Substitutions in a minibinder against a plant pentacotripeptide-repeat region

A tyrosine stood out on the target surface, its ring lying between the two helices of a 65-residue minibinder. The target was the pentacotripeptide-repeat region of a PRORP domain-containing protein from flowering plants (Mesangiospermae). All structures were computed, and each effect came from comparing predicted interfaces rather than from measurement.

Target sequence: MKTRGVSPTAVTYSALMHGLCSVGQVEEAKIVLNEMRESRLQMNVICYTILIDGYCKIGKMNEARNIFEEMCAGGLRPNKITYTALMQGYCKIGNQSEATKLLDEMVANGVDPDRITYNTLMSGFSSEGRMDEAFKISDQMSERGLVLDEVSYTTLVDGMSSVRHRKEAASTLRGTMNDDGGT

Starting binder: SNEKLKKLLKELIELFIDFKEDFIEEVKEASDDEESIEEIEESAKFLVSMKRFMKRLMSQLRQQQ

Backbone model:
């Protein structure tokens, strides 16, 4: 009962923001974050990460990045969940270059990547057929002492299979175009 | 899970054989120009990575037994 003369807490605001983001009402969650700030509650990484993840899931990566920068400017340090949400968002829109930059930033700031981090990047490169980069990510994962799991192996094997099938399709198309050139 | 990894290893070995055969043909048909040599080097690096990946999966399967 937040209207019974008891001020909402950071926990109450976080729960409301998470609920709004889960149904795609991310702009409403941003309004809640601003209300929390105006109430002079101590801001935390959890509230910012909820909103960042919300924007990432609807593909609004510029907005997600702006919120990330606001969090950092306010003296808060992103955690593993924060970085992984951004990476997943960039991979979803096909911007693996930005996702890779975030991995480097994550390491530089002393936040240890985990299996989900590396599998996210591997999946991004693998789905684009960029297998040399996907293998490089798997090597980095191993260098950090993280054992590749079933998701890792499935991702890489599926990517290799797709590269082969694309080469087969491209060869057929070139043959068809040569025949058309004779008419 | 262990059964899935064994199936993935079999699939990976078949892919490696296919890519190796393609590489051999690529070398036979290659010209001496810089672009052709670079393509062969990229293909060779890809095969090395696949072989390393297969060894890693085989090692994990042995440890899980």

That tyrosine, Y153, belonged to a mostly helical site with nonpolar F135, V157 and M160, bordered by charged E150, D158, D139 and R164. Below, residues numbered up to 65 are the binder's, and those above 130 are the target's.

The first round gave the binder L57M, which was predicted to match the starting design in binding the target. Methionine lay against target Y153 as leucine had, suggesting that either flexible, nonpolar side chain could cover the ring. Elsewhere, L5 lost touch with E150. The starting design was kept.

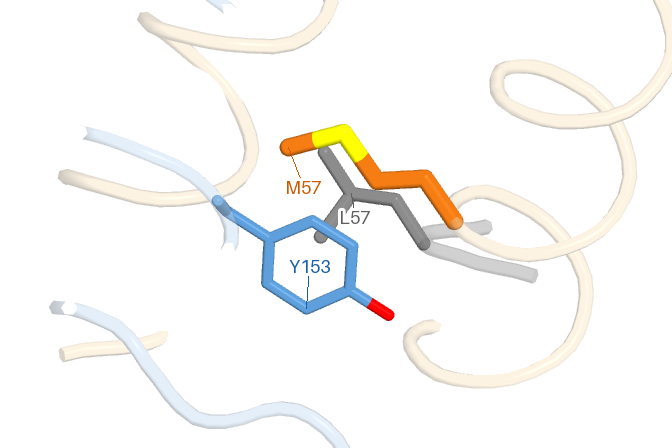
L57M beside target Y153, with the old side chain gray, the new one orange and target residues blue. Throughout, dashed lines are the polar contacts of just the one model drawn; only those that persist from model to model count as bonds in the text.

L8Q+R52K was worth a look because it greatly impaired predicted binding. L8 had rested on target Y153, T154 and V157, and R52 had formed a salt bridge with D139. The variant could not be placed reliably. A polar amide may have suited the leucine's largely nonpolar patch poorly, although lysine's different reach could also have mattered.

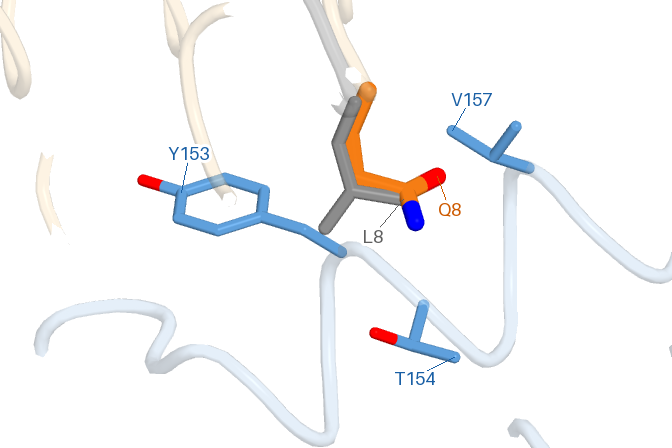
L8Q with target Y153, T154 and V157.

The R52Y+F53Y variant, by prediction, may well bind far less tightly than the starting design. No dependable binding geometry emerged. Tyrosine at 52 removed the charge that had paired with target D139, while at 53 it added a hydroxyl where phenylalanine had sat among F135, L148, Y153, L156 and M160. Either could have been costly.

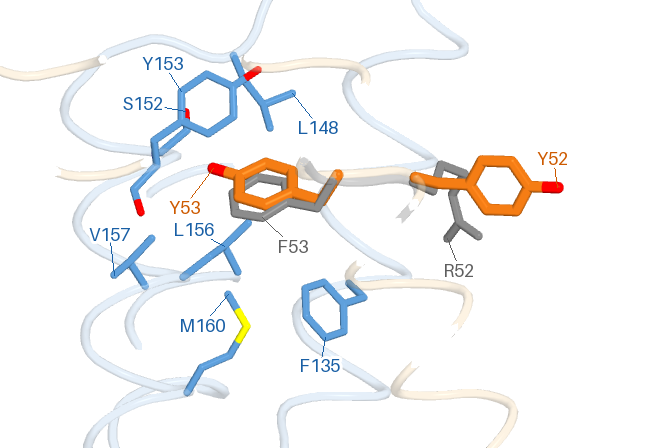
R52Y+F53Y laid onto the earlier pose, with target residues including F135, Y153 and M160.

For S1P+R56W, the predicted effect was strongly unfavorable. S1, in a loop, had made no lasting contact, whereas R56 had bridged to target D139 and leaned on L148. The variant's position was uncertain, but replacing that cation with a bulky neutral ring seemed the likelier cause.

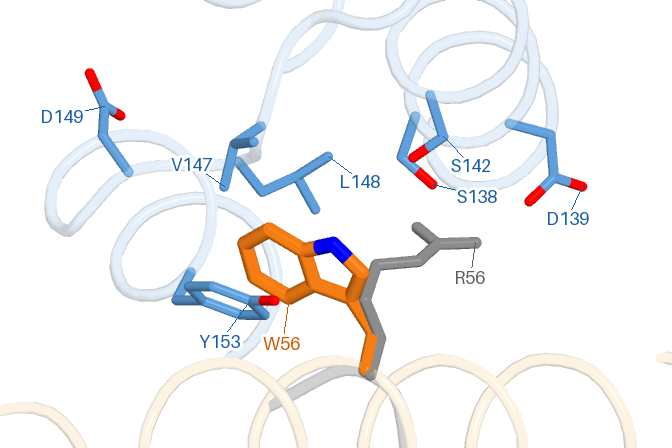
R56W laid onto the earlier pose, near target D139, S142 and L148.

E11R+S49A was expected to strengthen the complex. E11, on the first helix, had touched target V157 while holding its negative charge close to D158. Arginine kept the V157 contact, formed a salt bridge with D158 and hydrogen-bonded to S161. On the second helix, alanine met F135 as serine had. Turning repulsion into attraction was the more obvious explanation, though neither substitution was tested alone. Both were carried forward into the best design so far.

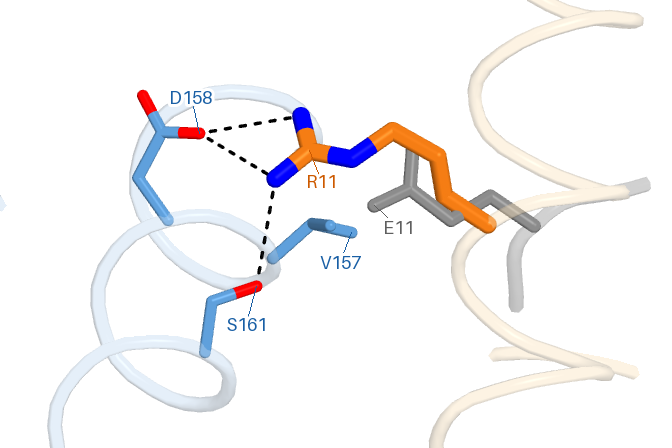
E11R with target V157, D158 and S161.

With M58K+Q63N, the modelled interaction was essentially undisturbed. Neither second-helix position engaged the target consistently, before or after. D22 came near the like-charged target E168, and L8 slipped off V157. The pair was not kept.

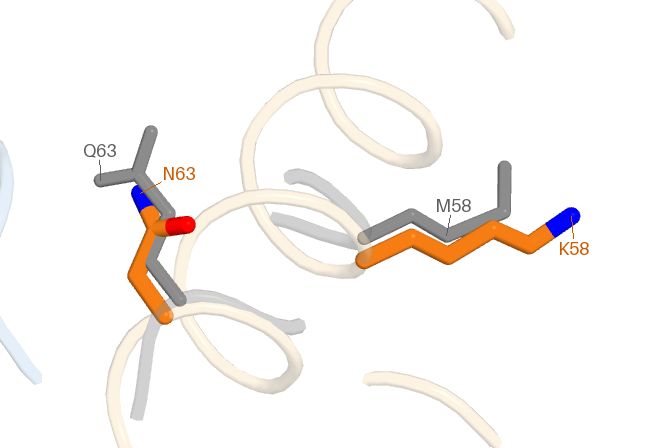
M58K+Q63N, with no target residue close enough to draw.

The binder carrying L15Y+E25Y was predicted to fall far short of the best design so far. L15 had fitted against target M160, S161 and R164, while E25 had no regular partner. The variant found no trustworthy placement, perhaps because a rigid ring was too large for the leucine's space.

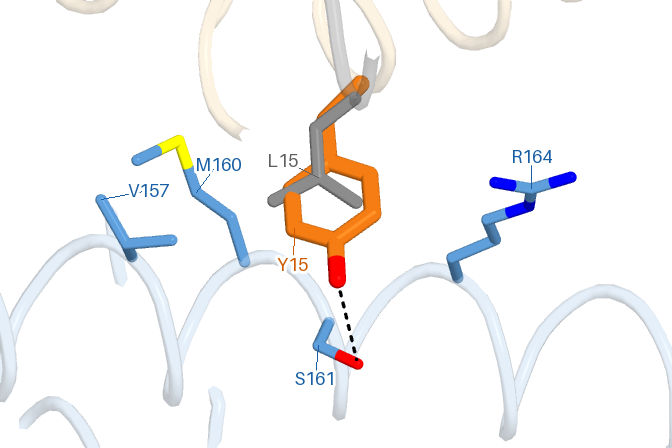
L15Y with target V157, M160, S161 and R164.

K4R+L15F drew attention because it sharply impaired predicted binding. Arginine preserved the charge with which K4 had paired with target E150, but the complex again could not be modelled with confidence. Both aromatic replacements of L15 had now fared alike, pointing to ring bulk rather than the hydroxyl, although each came with a second substitution.

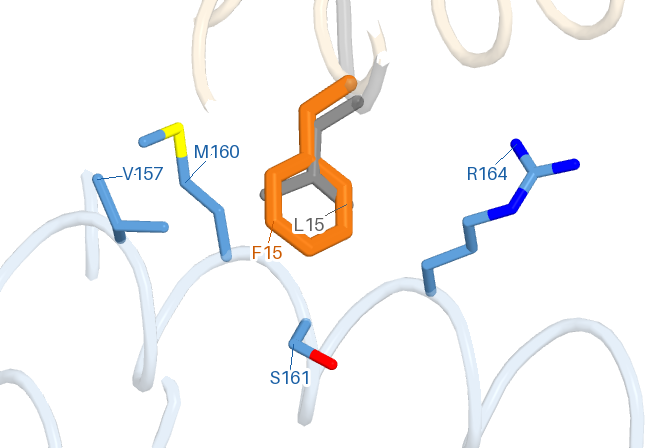
L15F with target V157, M160, S161 and R164.

On its prediction, the L5R+Q60H variant may well bind less tightly than the best design so far. L5 had rested on target E150, which arginine only grazed despite its opposite charge. Histidine retained Q60's contact with V147 but lost its hydrogen bond to the L148 backbone, and L8 left T154. Glutamine's amide may have been better placed to reach that target loop, but the two effects were not separated.

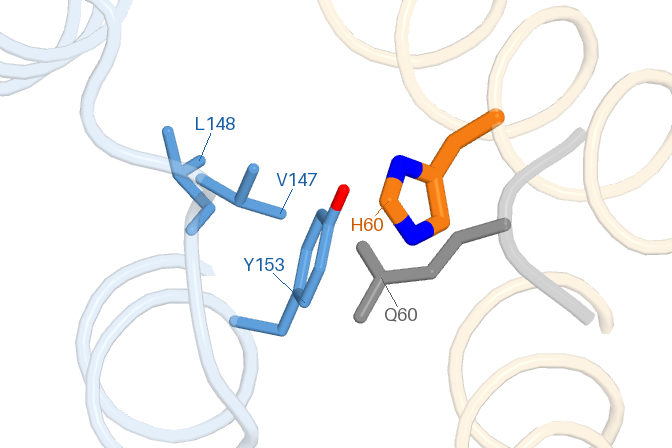
Q60H with target V147, L148 and Y153.

For F53T, the predicted effect was favorable. Phenylalanine, on the second helix, had touched target F135, L148, Y153, L156 and M160, whereas threonine reached only F135 and Y153. The contacts alone did not explain the gain. Possibly the large ring had crowded the interface, and a small side chain let the helices settle. F53T joined the best design so far.

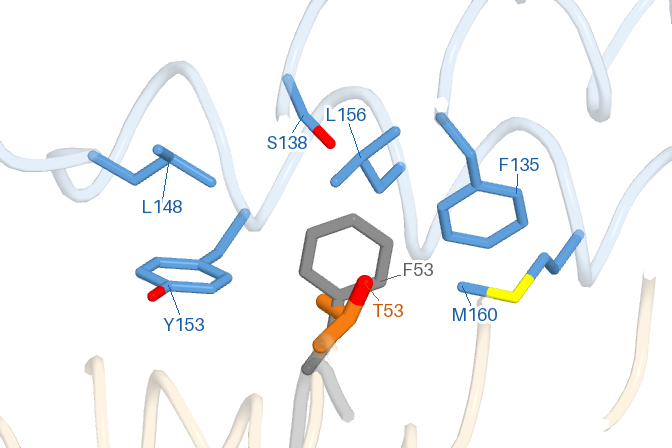
F53T with target residues including F135, L148, Y153 and M160.

D22F+F46L was expected to strengthen the complex. D22 had formed salt bridges with target R164 and K167, and phenylalanine instead lay against both, plausibly along their hydrocarbon stems. Leucine at 46 kept the old ring's contacts with M131 and F135 and added D132 and M160. Nearby, L15 picked up S161 and R164, F19 moved from V163 to M160, and L12 left M160. Better packing may have outweighed the lost charge pairs. Both substitutions were carried forward, their separate contributions unknown.

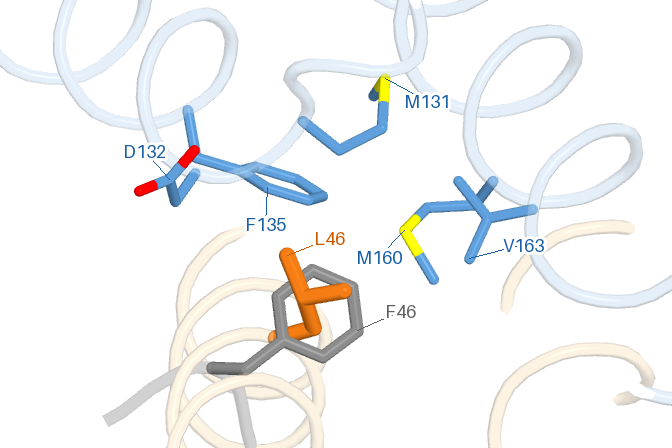
F46L with target M131, D132, F135, M160 and V163.

Due to T53V+R56Y, the modelled interaction was severely undermined. T53 had by then been touching only target Y153, and valine met F135 and M160 instead. R56 had been bridging to D139, hydrogen-bonding to S142 and resting on S142 and L148; tyrosine exchanged all of this for contact with Y153. New links from E39 and E42 to K167 evidently did not compensate. Losing the arginine seemed the larger disturbance.

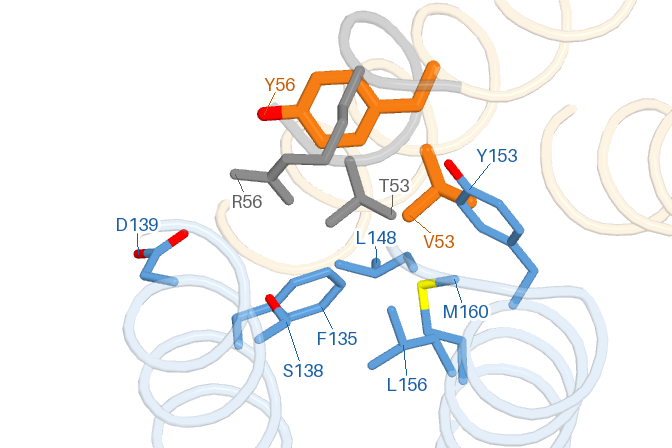
T53V+R56Y with target residues including F135, D139, Y153 and M160.

The binder carrying L8M+F22V was predicted to underperform the best design so far. Methionine kept target Y153 and T154 but gave up the leucine's contacts with E150 and V157. The shorter valine reached R164 but no longer K167, and L15 shifted from R164 toward V157. Both substituted positions covered less of the target, which may explain the decline.

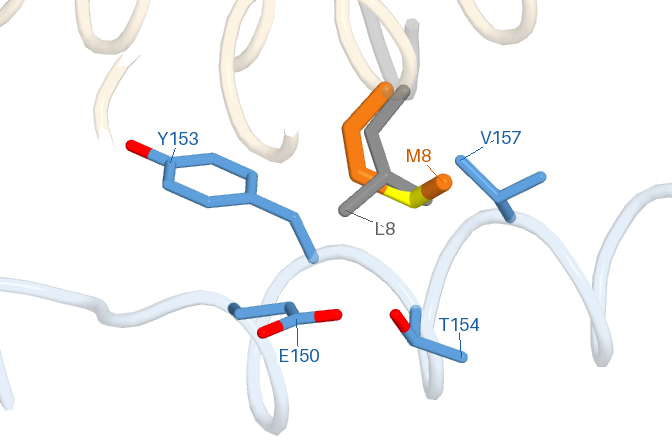
L8M with target E150, Y153, T154 and V157.

E26R+R56Y was worth noting because it greatly impaired predicted binding. The variant had no reliable placement. E26 had paired with target K167, which arginine would be expected to repel, and tyrosine again removed the charge facing D139. Every aromatic replacement of R56 had accompanied a large loss, implicating that position without isolating it.

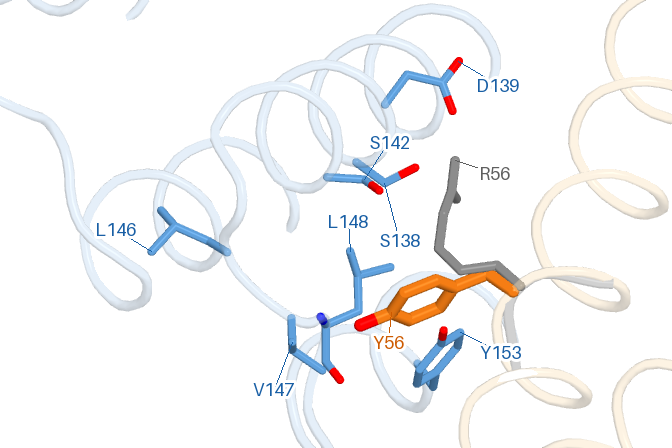
R56Y laid onto the earlier pose, near target D139, S142 and L148.

Taken alone, L15Q may well bind as tightly as the best design so far, according to its model. Leucine had lain against target M160, S161 and R164. Glutamine instead touched V157 and hydrogen-bonded to its backbone and to S161. Elsewhere, E39 and E42 gained contacts around R166 and K167, while D18 stopped packing against R164. Polar bonds apparently offset the lost packing, consistent with size mattering more than polarity here. Leucine stayed.

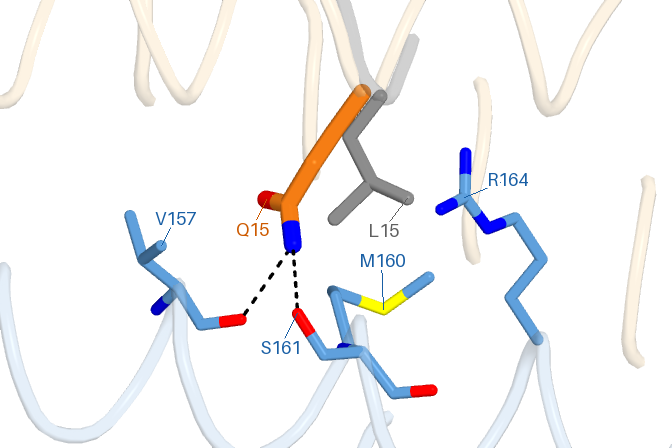
L15Q with target V157, M160, S161 and R164.

For L5Y, the prediction was no appreciable effect. Leucine had touched only target E150, while tyrosine also reached D149 and Y153 and hydrogen-bonded to the E150 backbone. These extra contacts near the binder's N-terminus brought no evident benefit, and the substitution was not kept.

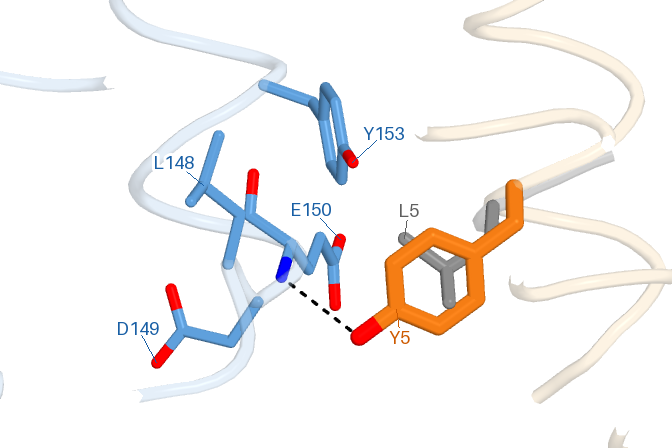
L5Y with target L148, D149, E150 and Y153.

L46W+A49V was expected to leave the complex about as strong as before. Tryptophan met the same target residues as leucine, M131, D132, F135 and M160, and valine stayed on F135. E42 and K45 gained salt bridges with K167 and D132, respectively, while D18, F19 and M50 lost some packing. The patch seemed to accept extra bulk without rewarding it, so the pair was dropped.

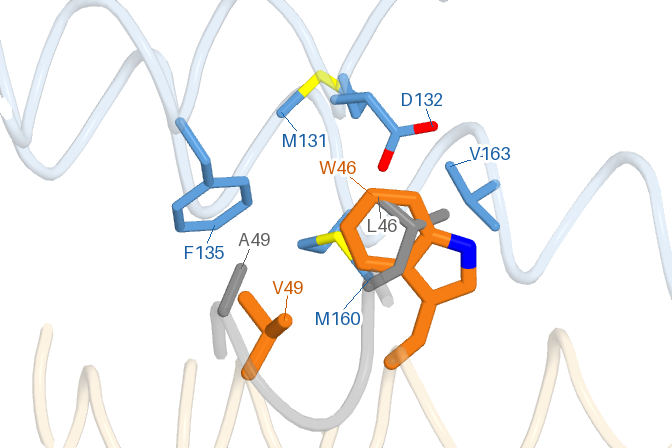
L46W+A49V with target M131, D132, F135, M160 and V163.

The best design overall carried E11R+D22F+F46L+S49A+F53T. It had a confidently modelled interface and was predicted to bind far better than the starting design.

Final binder: SNEKLKKLLKRLIELFIDFKEFFIEEVKEASDDEESIEEIEESAKLLVAMKRTMKRLMSQLRQQQ

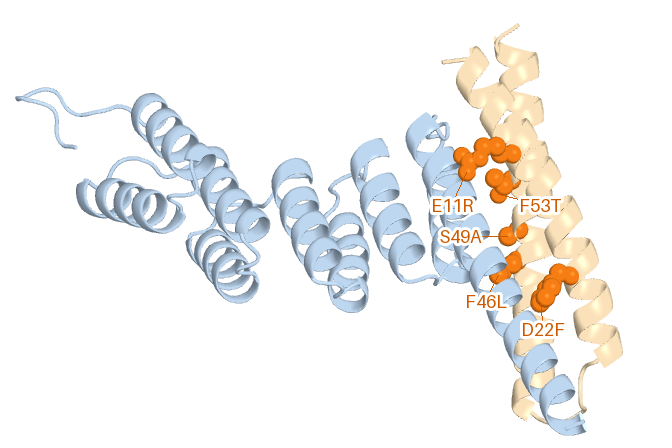
The final complex, with the target pale blue, the binder pale orange and side chains that differ from the start as orange spheres.

For this target, the predictions favored nonpolar packing bordered by matched charges. On the first helix, that meant leucine at 8 over target Y153, T154 and V157, a moderately sized leucine or glutamine at 15, and phenylalanine at 22 against R164 and K167. On the second, it meant nonpolar residues at 46, 49 and 50 around F135, threonine rather than phenylalanine at 53, leucine or methionine at 57 on Y153, and glutamine at 60 reaching the L148 backbone. The favored design set binder K4 against E150, R11 against D158, R52 and R56 against D139, D18 against R164, and E26 against K167. The predictions argued against rings at 15 or 56, a polar residue at 8, and like charges facing D158 or K167, although those cautions all rested on paired substitutions.